Tuning an antibody Fv against a bacterial FeS cluster biogenesis domain protein

The surface this Fv covers on its target, a bacterial FeS cluster biogenesis domain-containing protein, is mostly two loops. One is polar and follows the end of a helix, and the other carries a run of aspartates and lysines. A few strand residues complete the patch.

Target: MLEISESAVKNLKEYMSKNNITSAIRVLMQSSCSGTKLGLGLDDDKKSSDQVFEKDGVMFLVDKSLFTTTGAIKVDYVEPSGCGCGGSSGFSVSSENKLTAGSCSSGSCSSGSCGC

Starting Fv: VH: QVQLQQSDAELVKPGASVKISCKASGYTFTNYNMHWAKQKPEQGLEWIGYINPDEGNSKYNEKFKGKATLTADKSSSTAYMQLNSLTSEDSAVYFCKRQIGNHWGQGTTLTVSS VL: DIQMTQSPASLSVSVGETVTITCRASENIYNLLAWYQQKQGKSPQLLVYAASNLADGVPSRFSGSGSGTQYSLKINSLQSEDFGSYYCQHKLRLPWTFGGGTRLEIK

The predicted pose of the binder on its target:
């Protein structure tokens, strides 16, 4: 149900080492201007409802009920280009099932941080 | 069922060393970091460090570098903490704790007395 | 290192009362805060994680709140089994640090 790319694990390990973080990574629902989407957070506090996934020494937590809403989930990393719309994070979390759209008329690229 | 069983209380003399064990059962030992904490009577908890039992690498709180050495034995699913050059300031209860979930050892009381 | 300042250091209260314990971090910890209960002679036990989520099996009379640098644990309708010590802990980055603790005594 959860697929994590090699590039995602590599970049997570690098981020965690640089910031002196050892926590597991939780896949969670987030609200945004574009609606509800999936994201990543730090969390070591597993509940009985969580499923644990391990890839290359990184632990992931997902509430089992989340899969009912999302279907399969994929965690990937795309190198931030410095051009186009996007945050400083290259992590993307996608789902098999579409999530609820937000009410904002503009996307998440409200600040325009590209410097190419 | 996850269990962390720590070794029995120790009474030791100043200057000695002690090795406290934490035997894990009910889960895959090498998949989870093992943390250690110190608690002196009437004082708060202090984080000592952790070990990755698969790779054998550790990270330490600066206060405990040189004092504590963390090791792990995969074949017995046991984590160890060695404390060196003991003084009365090392008298405390020591806990192991698996990083993920609410899983603590029962604590090991160390008394350093001359 | 992130400093955790917990207050009060002790409370003496009656069964049925409501208690609030506070914890202040020296910098933003982004709700990465846990609360533990510790009974005399026992290991700490998780009550609340991520500032506001109850751990498995914790009664609903416990609740956590806060954000940024200020966090609270509230116990409604205190029961006799709630006496003991309470600690906050941040989990943002190493080293993890704990508050000084709150000893809760039942009158």
């Amino acid at each position: 149900m959860l697929e994590i790319s090699e590039s995602a694990v590599k970049n997570l390990k690098e981020y965690m080492s640089k910031n002196n973080i050892t926590s597991a990574i939780r896949v969670l629902m987030q609200s945004s201007c574009s609606g509800t989407k999936l994201g990543l957070g730090l969390d070591d506090d597993k509940k009985s409802s969580d499923q644990v996934f391990e890839k290359d020494g990184v632990m992931f937590l997902v509430d089992k009920s989340l899969f009912t809403t999302t279907g399969a989930i994929k965690v990937d990393y795309v190198e931030p280009s410095g051009c186009g719309c996007g945050g400083s994070s290259g992590f993307s979390v996608s789902s098999e099932n579409k999530l609820t759209a937000g009410s904002c008329s503009s996307g998440s690229c409200s600040s325009g941080s590209c410097g190419c | 069922q996850v269990q962390l069983q720590q070794s029995d209380a120790e009474l030791v003399k100043p200057g000695a060393s002690v090795k406290i064990s934490c035997k894990a059962s009910g889960y895959t030992f090498t998949n989870y970091n093992m943390h250690w904490a110190k608690q002196k009577p009437e004082q708060g908890l202090e984080w000592i460090g952790y070990i990755n039992p698969d790779e054998g690498n550790s990270k330490y709180n600066e206060k405990f570098k040189g004092k504590a050495t963390l090791t792990a034995d995969k074949s017995s699913s046991t984590a160890y903490m060695q404390l060196n050059s003991l003084t009365s300031e090392d008298s405390a209860v020591y806990f192991c704790k698996r990083q993920i979930g609410n899983h603590w050892g029962q604590g090991t009381t160390l008394t350093v007395s001359s | 290192d992130i400093q955790m300042t917990q207050s009060p250091a002790s409370l003496s209260v009656s069964v049925g009362e409501t208690v609030t314990i506070t914890c202040r971090a020296s910098e933003n910890i982004y709700n990465l805060l846990a609360w533990y209960q510790q009974k005399q002679g026992k290991s700490p036990q998780l009550l609340v994680y991520a500032a506001s989520n109850l751990a498995d099996g914790v009664p609903s009379r416990f609740s956590g709140s806060g954000s940024g640098t200020q966090y609270s644990l509230k116990i409604n309708s205190l029961q006799s089994e709630d006496f003991g010590s309470y600690y906050c802990q941040h989990k943002l980055r190493l080293p993890w640090t704990f508050g000084g603790g709150t000893r809760l005594e039942i009158k």

The structures and binding effects here are all computed, so treat them as plausible estimates rather than measurements. Numbering is sequential along each chain, not an antibody scheme. Binder residues are marked VH or VL, and unmarked residues are the target's. Each round is compared with the parent, meaning the best design so far.

Round 1 is VH N31R in CDR-H1, where the asparagine only grazes M59. The variant ranks better and becomes the parent. The arginine reaches V52 and E54 as well as M59, though only lightly. A long, positive side chain near the acidic E54 is a plausible source of the gain.

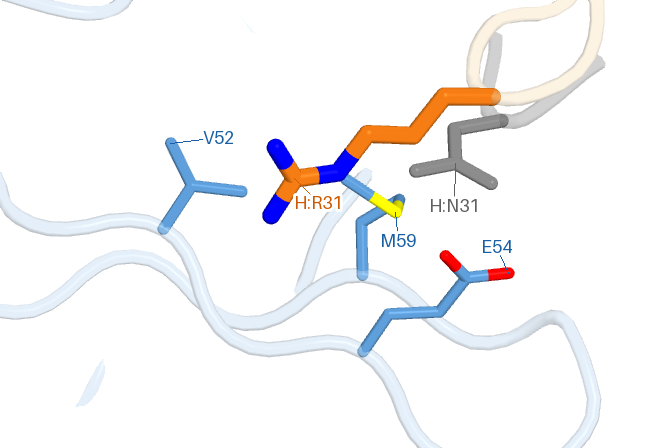
VH N31R beside V52, E54 and M59, with the old side chain in gray, the new one in orange and target residues in blue. Here and below, any dashes link polar atoms that lie close in one sampled model; the text goes by what most predictions agree on, which may be fewer bonds.

Round 2 tries VH Y50L in CDR-H2, replacing a tyrosine that rests against T22. This ranks far worse, and the prediction no longer settles on a reliable complex. That leaves no new contacts to inspect, but a branched leucine may be a poor stand-in for a broad, flat ring beside the threonine.

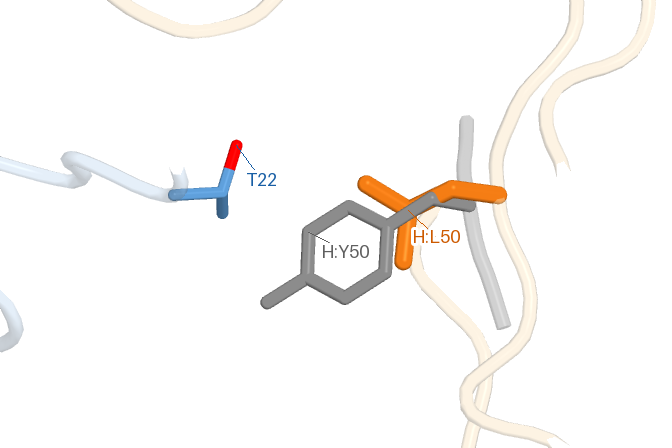
VH Y50L next to T22.

Round 3 moves to CDR-H3 with VH Q99L. The glutamine lies against T22 and D44 and hydrogen bonds to both, including the T22 backbone. The leucine variant comes out far behind in the prediction, and its placement on the target is uncertain. Leucine cannot form side-chain hydrogen bonds, so it presumably breaks this bridge between the two target loops.

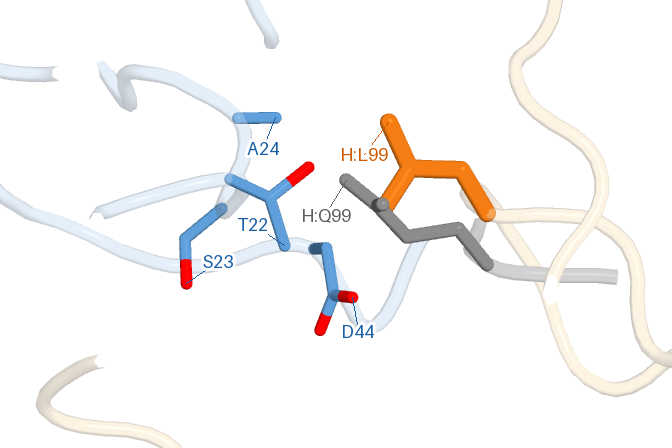
VH Q99L among T22, S23, A24 and D44.

In round 4, VL L92Y replaces a CDR-L3 leucine that just brushes I21 and L42. The ranking hardly moves, so the parent stays. The tyrosine sits more firmly on both residues, and other contacts appear, including a salt bridge from VH E55 to K13. However, VH Q99 loses its contact with D44 and its packing on T22, so the gains and losses may cancel.

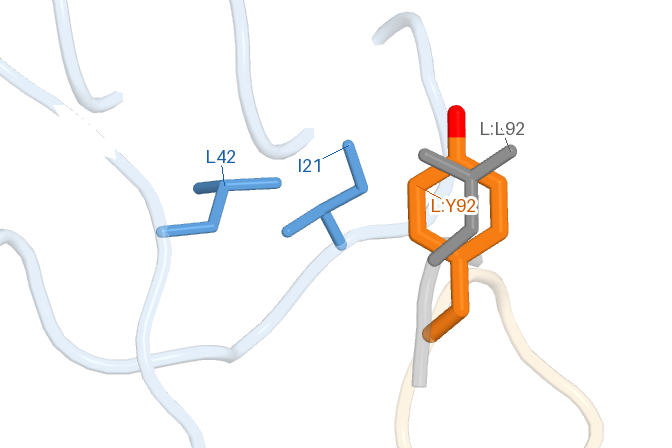
VL L92Y with I21 and L42.

Round 5 tests VH Q99Y, again replacing the glutamine that links T22 and D44. The result is expected to be a much weaker binder, and no dependable binding mode emerges. Tyrosine can hydrogen bond, but its bulky ring probably cannot place a polar group where the glutamine's amide sits.

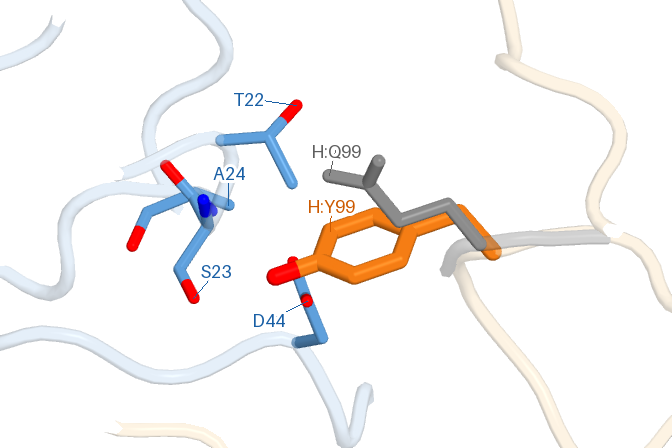
VH Q99Y laid onto the earlier design's pose, with T22, S23, A24 and D44.

Round 6 is VL Y49H, at a framework position where the tyrosine lies across D43, D45 and K47. The modelled interaction gets stronger, and the histidine is carried forward. It stays against D45 and adds a hydrogen bond to D43. The smaller, more polar ring seems to suit this charged loop because it can engage a carboxylate that the tyrosine only leans on.

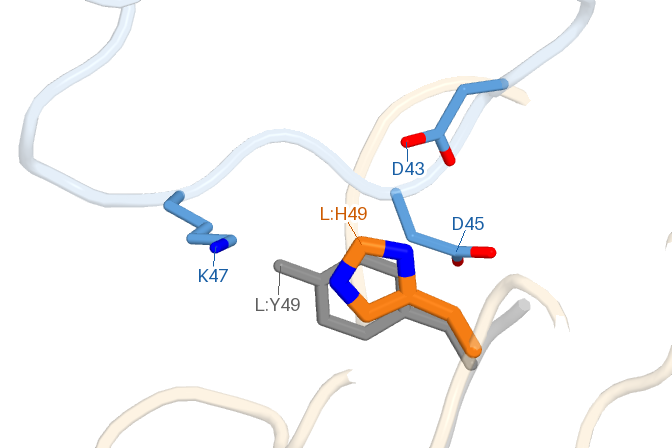
VL Y49H against D43, D45 and K47.

Round 7 combines VH Q99N with VL H49Y. In the parent, the glutamine bonds to T22 and D44, while the histidine bonds to D43 and touches D45. The pair ranks far worse, with no trustworthy docked structure. Asparagine keeps the amide but may be too short to span the loops. Since the histidine's gain is undone at the same time, the loss cannot be assigned to either substitution alone.

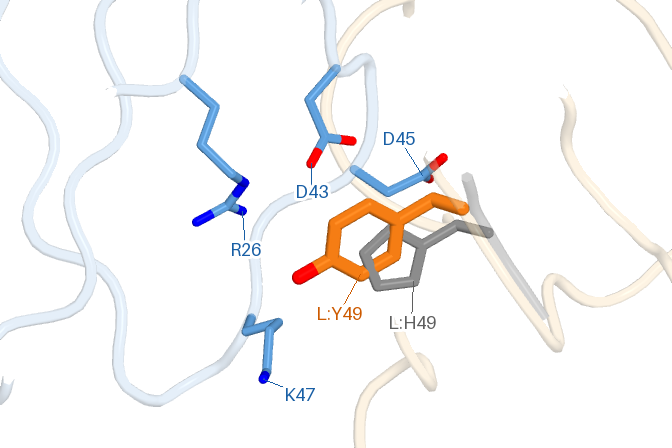
VL H49Y, one of this round's two substitutions, with R26, D43, D45 and K47.

Round 8 makes VL D56N in CDR-L2. The aspartate sits against K47 and hydrogen bonds to S48, including its backbone. This one comes out behind in the prediction. The asparagine holds no consistent contact with the target, and both the VL H49 bond to D43 and the VL K91 salt bridge to D45 disappear. The two side chains are nearly the same shape, which points to the lost negative charge near K47 as the cause.

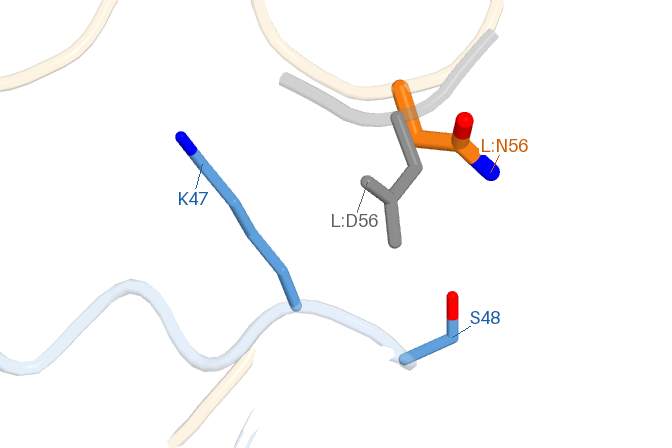
VL D56N near K47 and S48.

Round 9 pairs VH Y50F, at the ring touching T22, with VL L32Y, at a CDR-L1 leucine touching L42. Together they are expected to give a stronger binder, and both enter the parent. The phenylalanine keeps the T22 contact, and the new tyrosine covers G41 as well as L42, although a salt bridge that the previous parent has between VH R31 and E54 is lost. Wider coverage of the strand could help, but this round cannot separate the two substitutions.

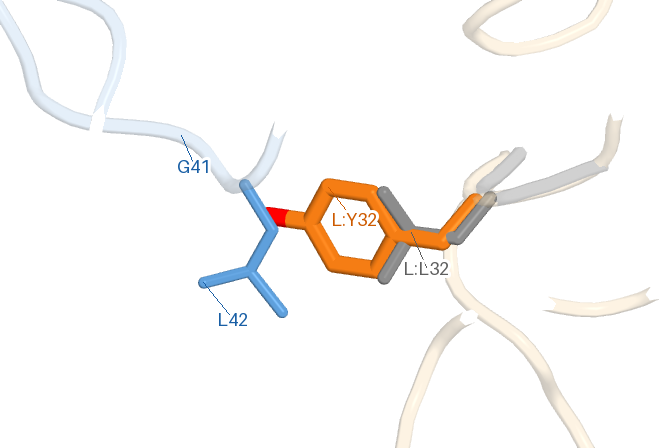
VL L32Y, one of this round's two substitutions, over G41 and L42.

Round 10 is VL L94E in CDR-L3. The leucine nestles against N20 and T22, and its backbone hydrogen bonds to the backbone of N20. With glutamate, the modelled interaction gets weaker. The N20 contacts survive and a new hydrogen bond forms to T22, but VH N33 and VH Q99 each lose a hydrogen bond to that threonine. The glutamate appears to compete for a residue that already has good partners.

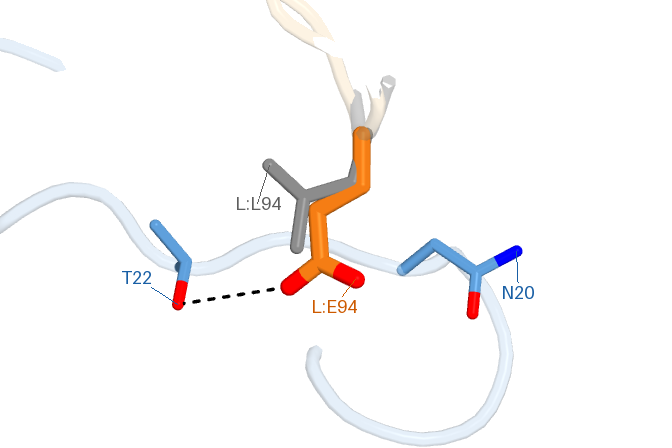
VL L94E beside N20 and T22.

Round 11 repeats VL D56N on the current parent, where the aspartate contacts K47 and bonds to the S48 backbone. It ranks far worse. The asparagine only skims K47, and a new hydrogen bond from VL H49 to that lysine does not make up for it. A loss in two different parents strengthens the case for a negative charge here.

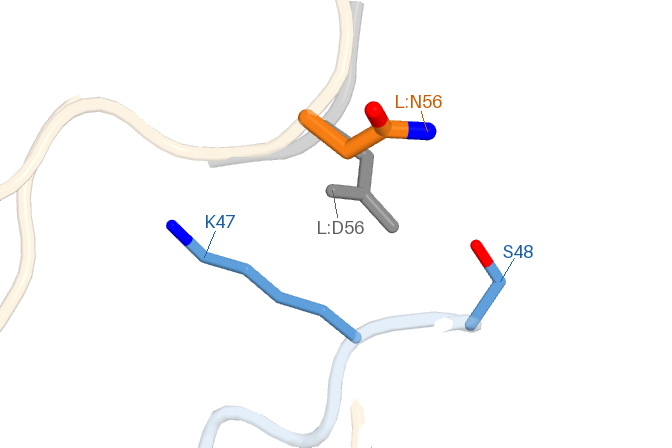
VL D56N with K47 and S48.

Round 12 brings VH I100N together with VL R93N. The CDR-H3 isoleucine fits against D44, K46 and M59, while the CDR-L3 arginine lightly touches N19, N20 and I21. The combination falls far behind in the prediction. VL N93 makes the same faint contacts as before. VH N100 keeps M59 and bonds to the D44 backbone but no longer packs against K46, and the positive VH R98 now sits close to that lysine. The contacts cast more suspicion on the VH substitution, without isolating it.

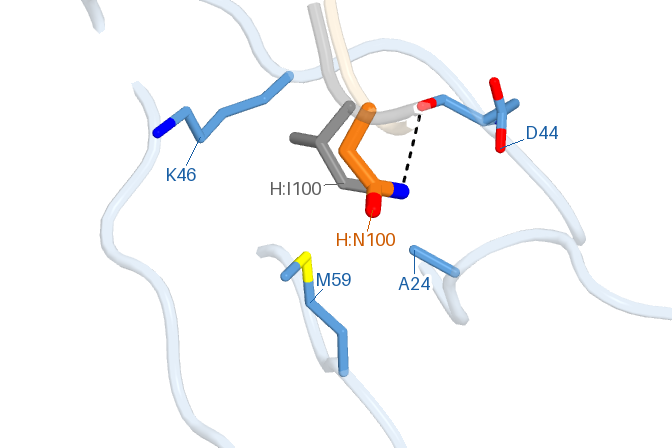
VH I100N, one of this round's two substitutions, among A24, D44, K46 and M59.

Round 13 takes VH I100N alone, removing the same isoleucine contacts with D44, K46 and M59. It too is expected to be a far weaker binder, so this substitution is enough to account for the previous loss. The asparagine touches M59 and hydrogen bonds to D44, and VH R31 regains its salt bridge to E54, yet neither new bond compensates. The site probably needs nonpolar bulk against the methionine and the carbon stretch of the lysine.

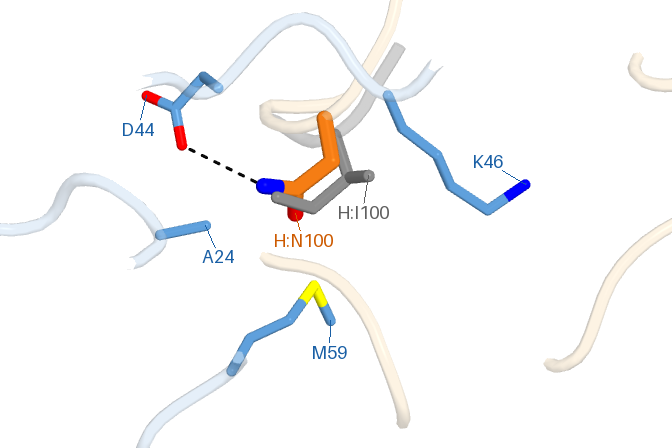
VH I100N with A24, D44, K46 and M59.

Round 14 tries VL H49R, replacing the histidine that bonds to D43 and rests on D45 and K47. The prediction puts it about level with the parent, which is kept. Arginine forms a salt bridge with D43 and retains the packing, but it also brings positive charge close to R26 and K47. Elsewhere, VH I100 loses M59 and VL K91 loses its salt bridge to D44. These costs may offset the new attraction.

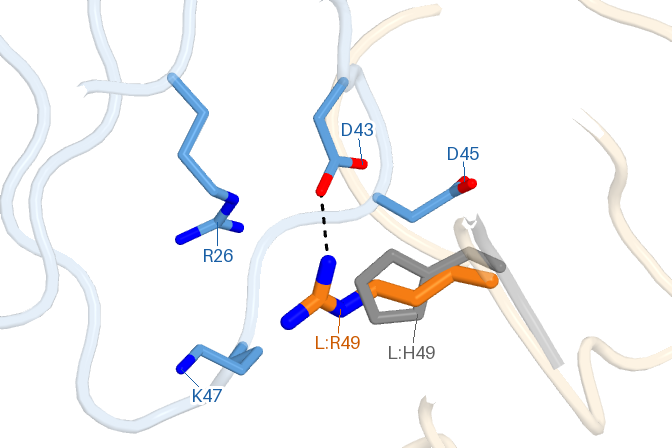
VL H49R among R26, D43, D45 and K47.

Round 15 makes VL H49Y by itself, again at the histidine contacting D43, D45 and K47. The variant ranks worse. Tyrosine lies against all three but makes no hydrogen bond to D43, and a new bond from VL Y32 to the L42 backbone does not rescue it. This mirrors round 6 and fits the tie with arginine: a polar interaction with D43 seems to be what counts.

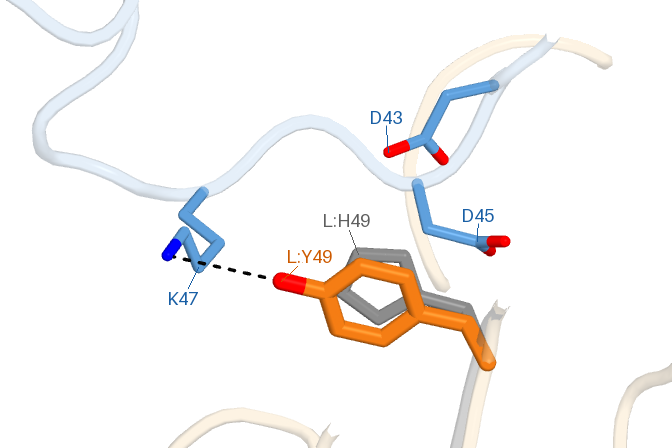
VL H49Y against D43, D45 and K47.

In round 16, VL Y32N replaces the tyrosine covering G41 and L42. The modelled interaction is about as strong as before, and the tyrosine stays. Asparagine touches only L42, so neither the aromatic ring nor the G41 contact looks essential. That weakens wider coverage as an explanation for round 9.

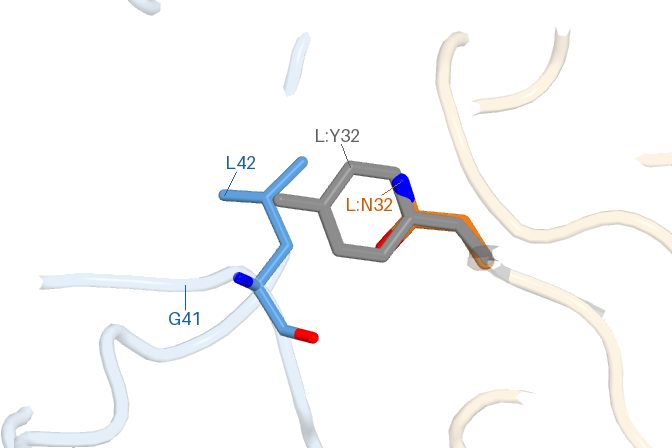
VL Y32N beside G41 and L42.

Round 17 is VL D56E, lengthening the acid that contacts K47 and the S48 backbone. It ranks much the same, leaving the parent unchanged. Glutamate preserves both contacts and adds packing and a further hydrogen bond with S48. Set beside the asparagine results, this suggests that charge matters more than length here.

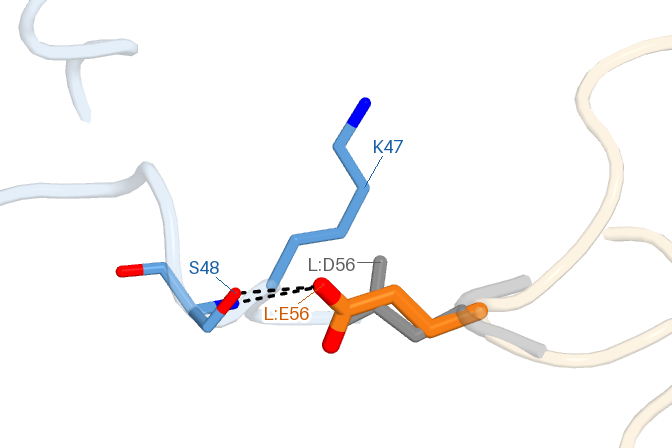
VL D56E near K47 and S48.

Round 18 tests VH F50Y, restoring the hydroxyl on the ring that sits against T22. It comes out roughly even in the prediction, and the phenylalanine is retained. Tyrosine makes the same T22 contact, so either ring appears to serve. With neither this substitution nor VL Y32N having a clear effect, the contacts leave the gain in round 9 unexplained.

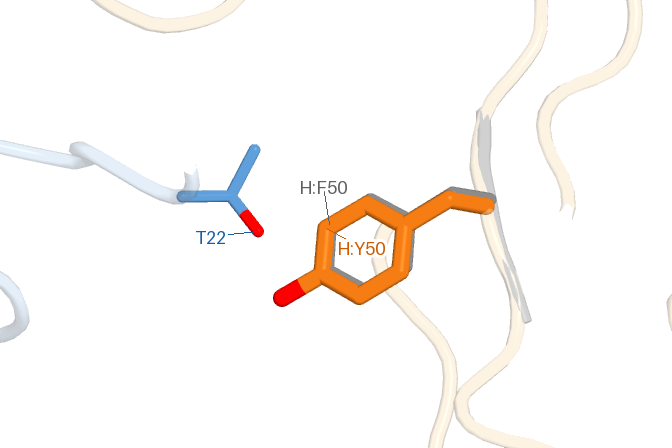
VH F50Y next to T22.

The best design overall is the parent from round 9, carrying VH N31R, VH Y50F, VL L32Y and VL Y49H. It ranks far better than the starting Fv, and its interface is predicted with confidence.

Final Fv: VH: QVQLQQSDAELVKPGASVKISCKASGYTFTRYNMHWAKQKPEQGLEWIGFINPDEGNSKYNEKFKGKATLTADKSSSTAYMQLNSLTSEDSAVYFCKRQIGNHWGQGTTLTVSS VL: DIQMTQSPASLSVSVGETVTITCRASENIYNYLAWYQQKQGKSPQLLVHAASNLADGVPSRFSGSGSGTQYSLKINSLQSEDFGSYYCQHKLRLPWTFGGGTRLEIK

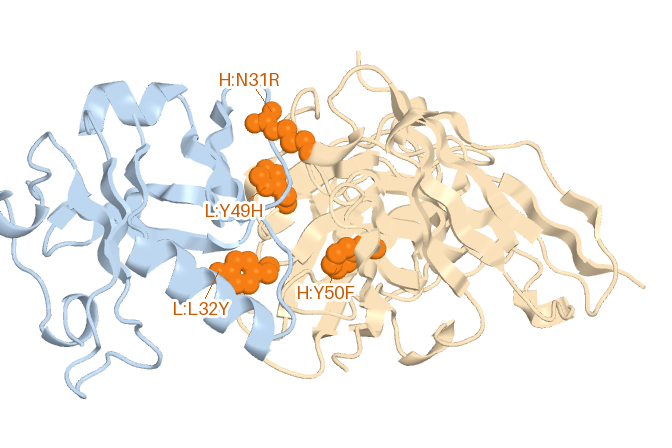
The whole final complex, with the target in pale blue, the binder in pale orange and the side chains that differ from the start as orange spheres.

For this target, the predictions favor a binder that surrounds T22 and ties it to the charged loop. VH Q99 makes that link to D44, and every variant lacking it fares much worse. Around T22, they favor an aromatic ring at VH 50 and the nonpolar leucine at VL 94, with VH N33 supplying a hydrogen bond and VL W96 adding packing. VH 100 is best kept hydrophobic against K46 and M59.

Along the charged loop, the predictions favor a side chain at VL 49 that can bond to D43, such as histidine or arginine, and an acid of either length at VL 56 beside K47 and S48. Arginine at VH 31, near E54, is preferred over asparagine, while VL 32 and VL 92 tolerate the alternatives tried. They argue against neutralizing VL 56, shrinking the VH 50 ring to leucine, or trading nonpolar packing at VH 100 or VL 94 for a new hydrogen bond.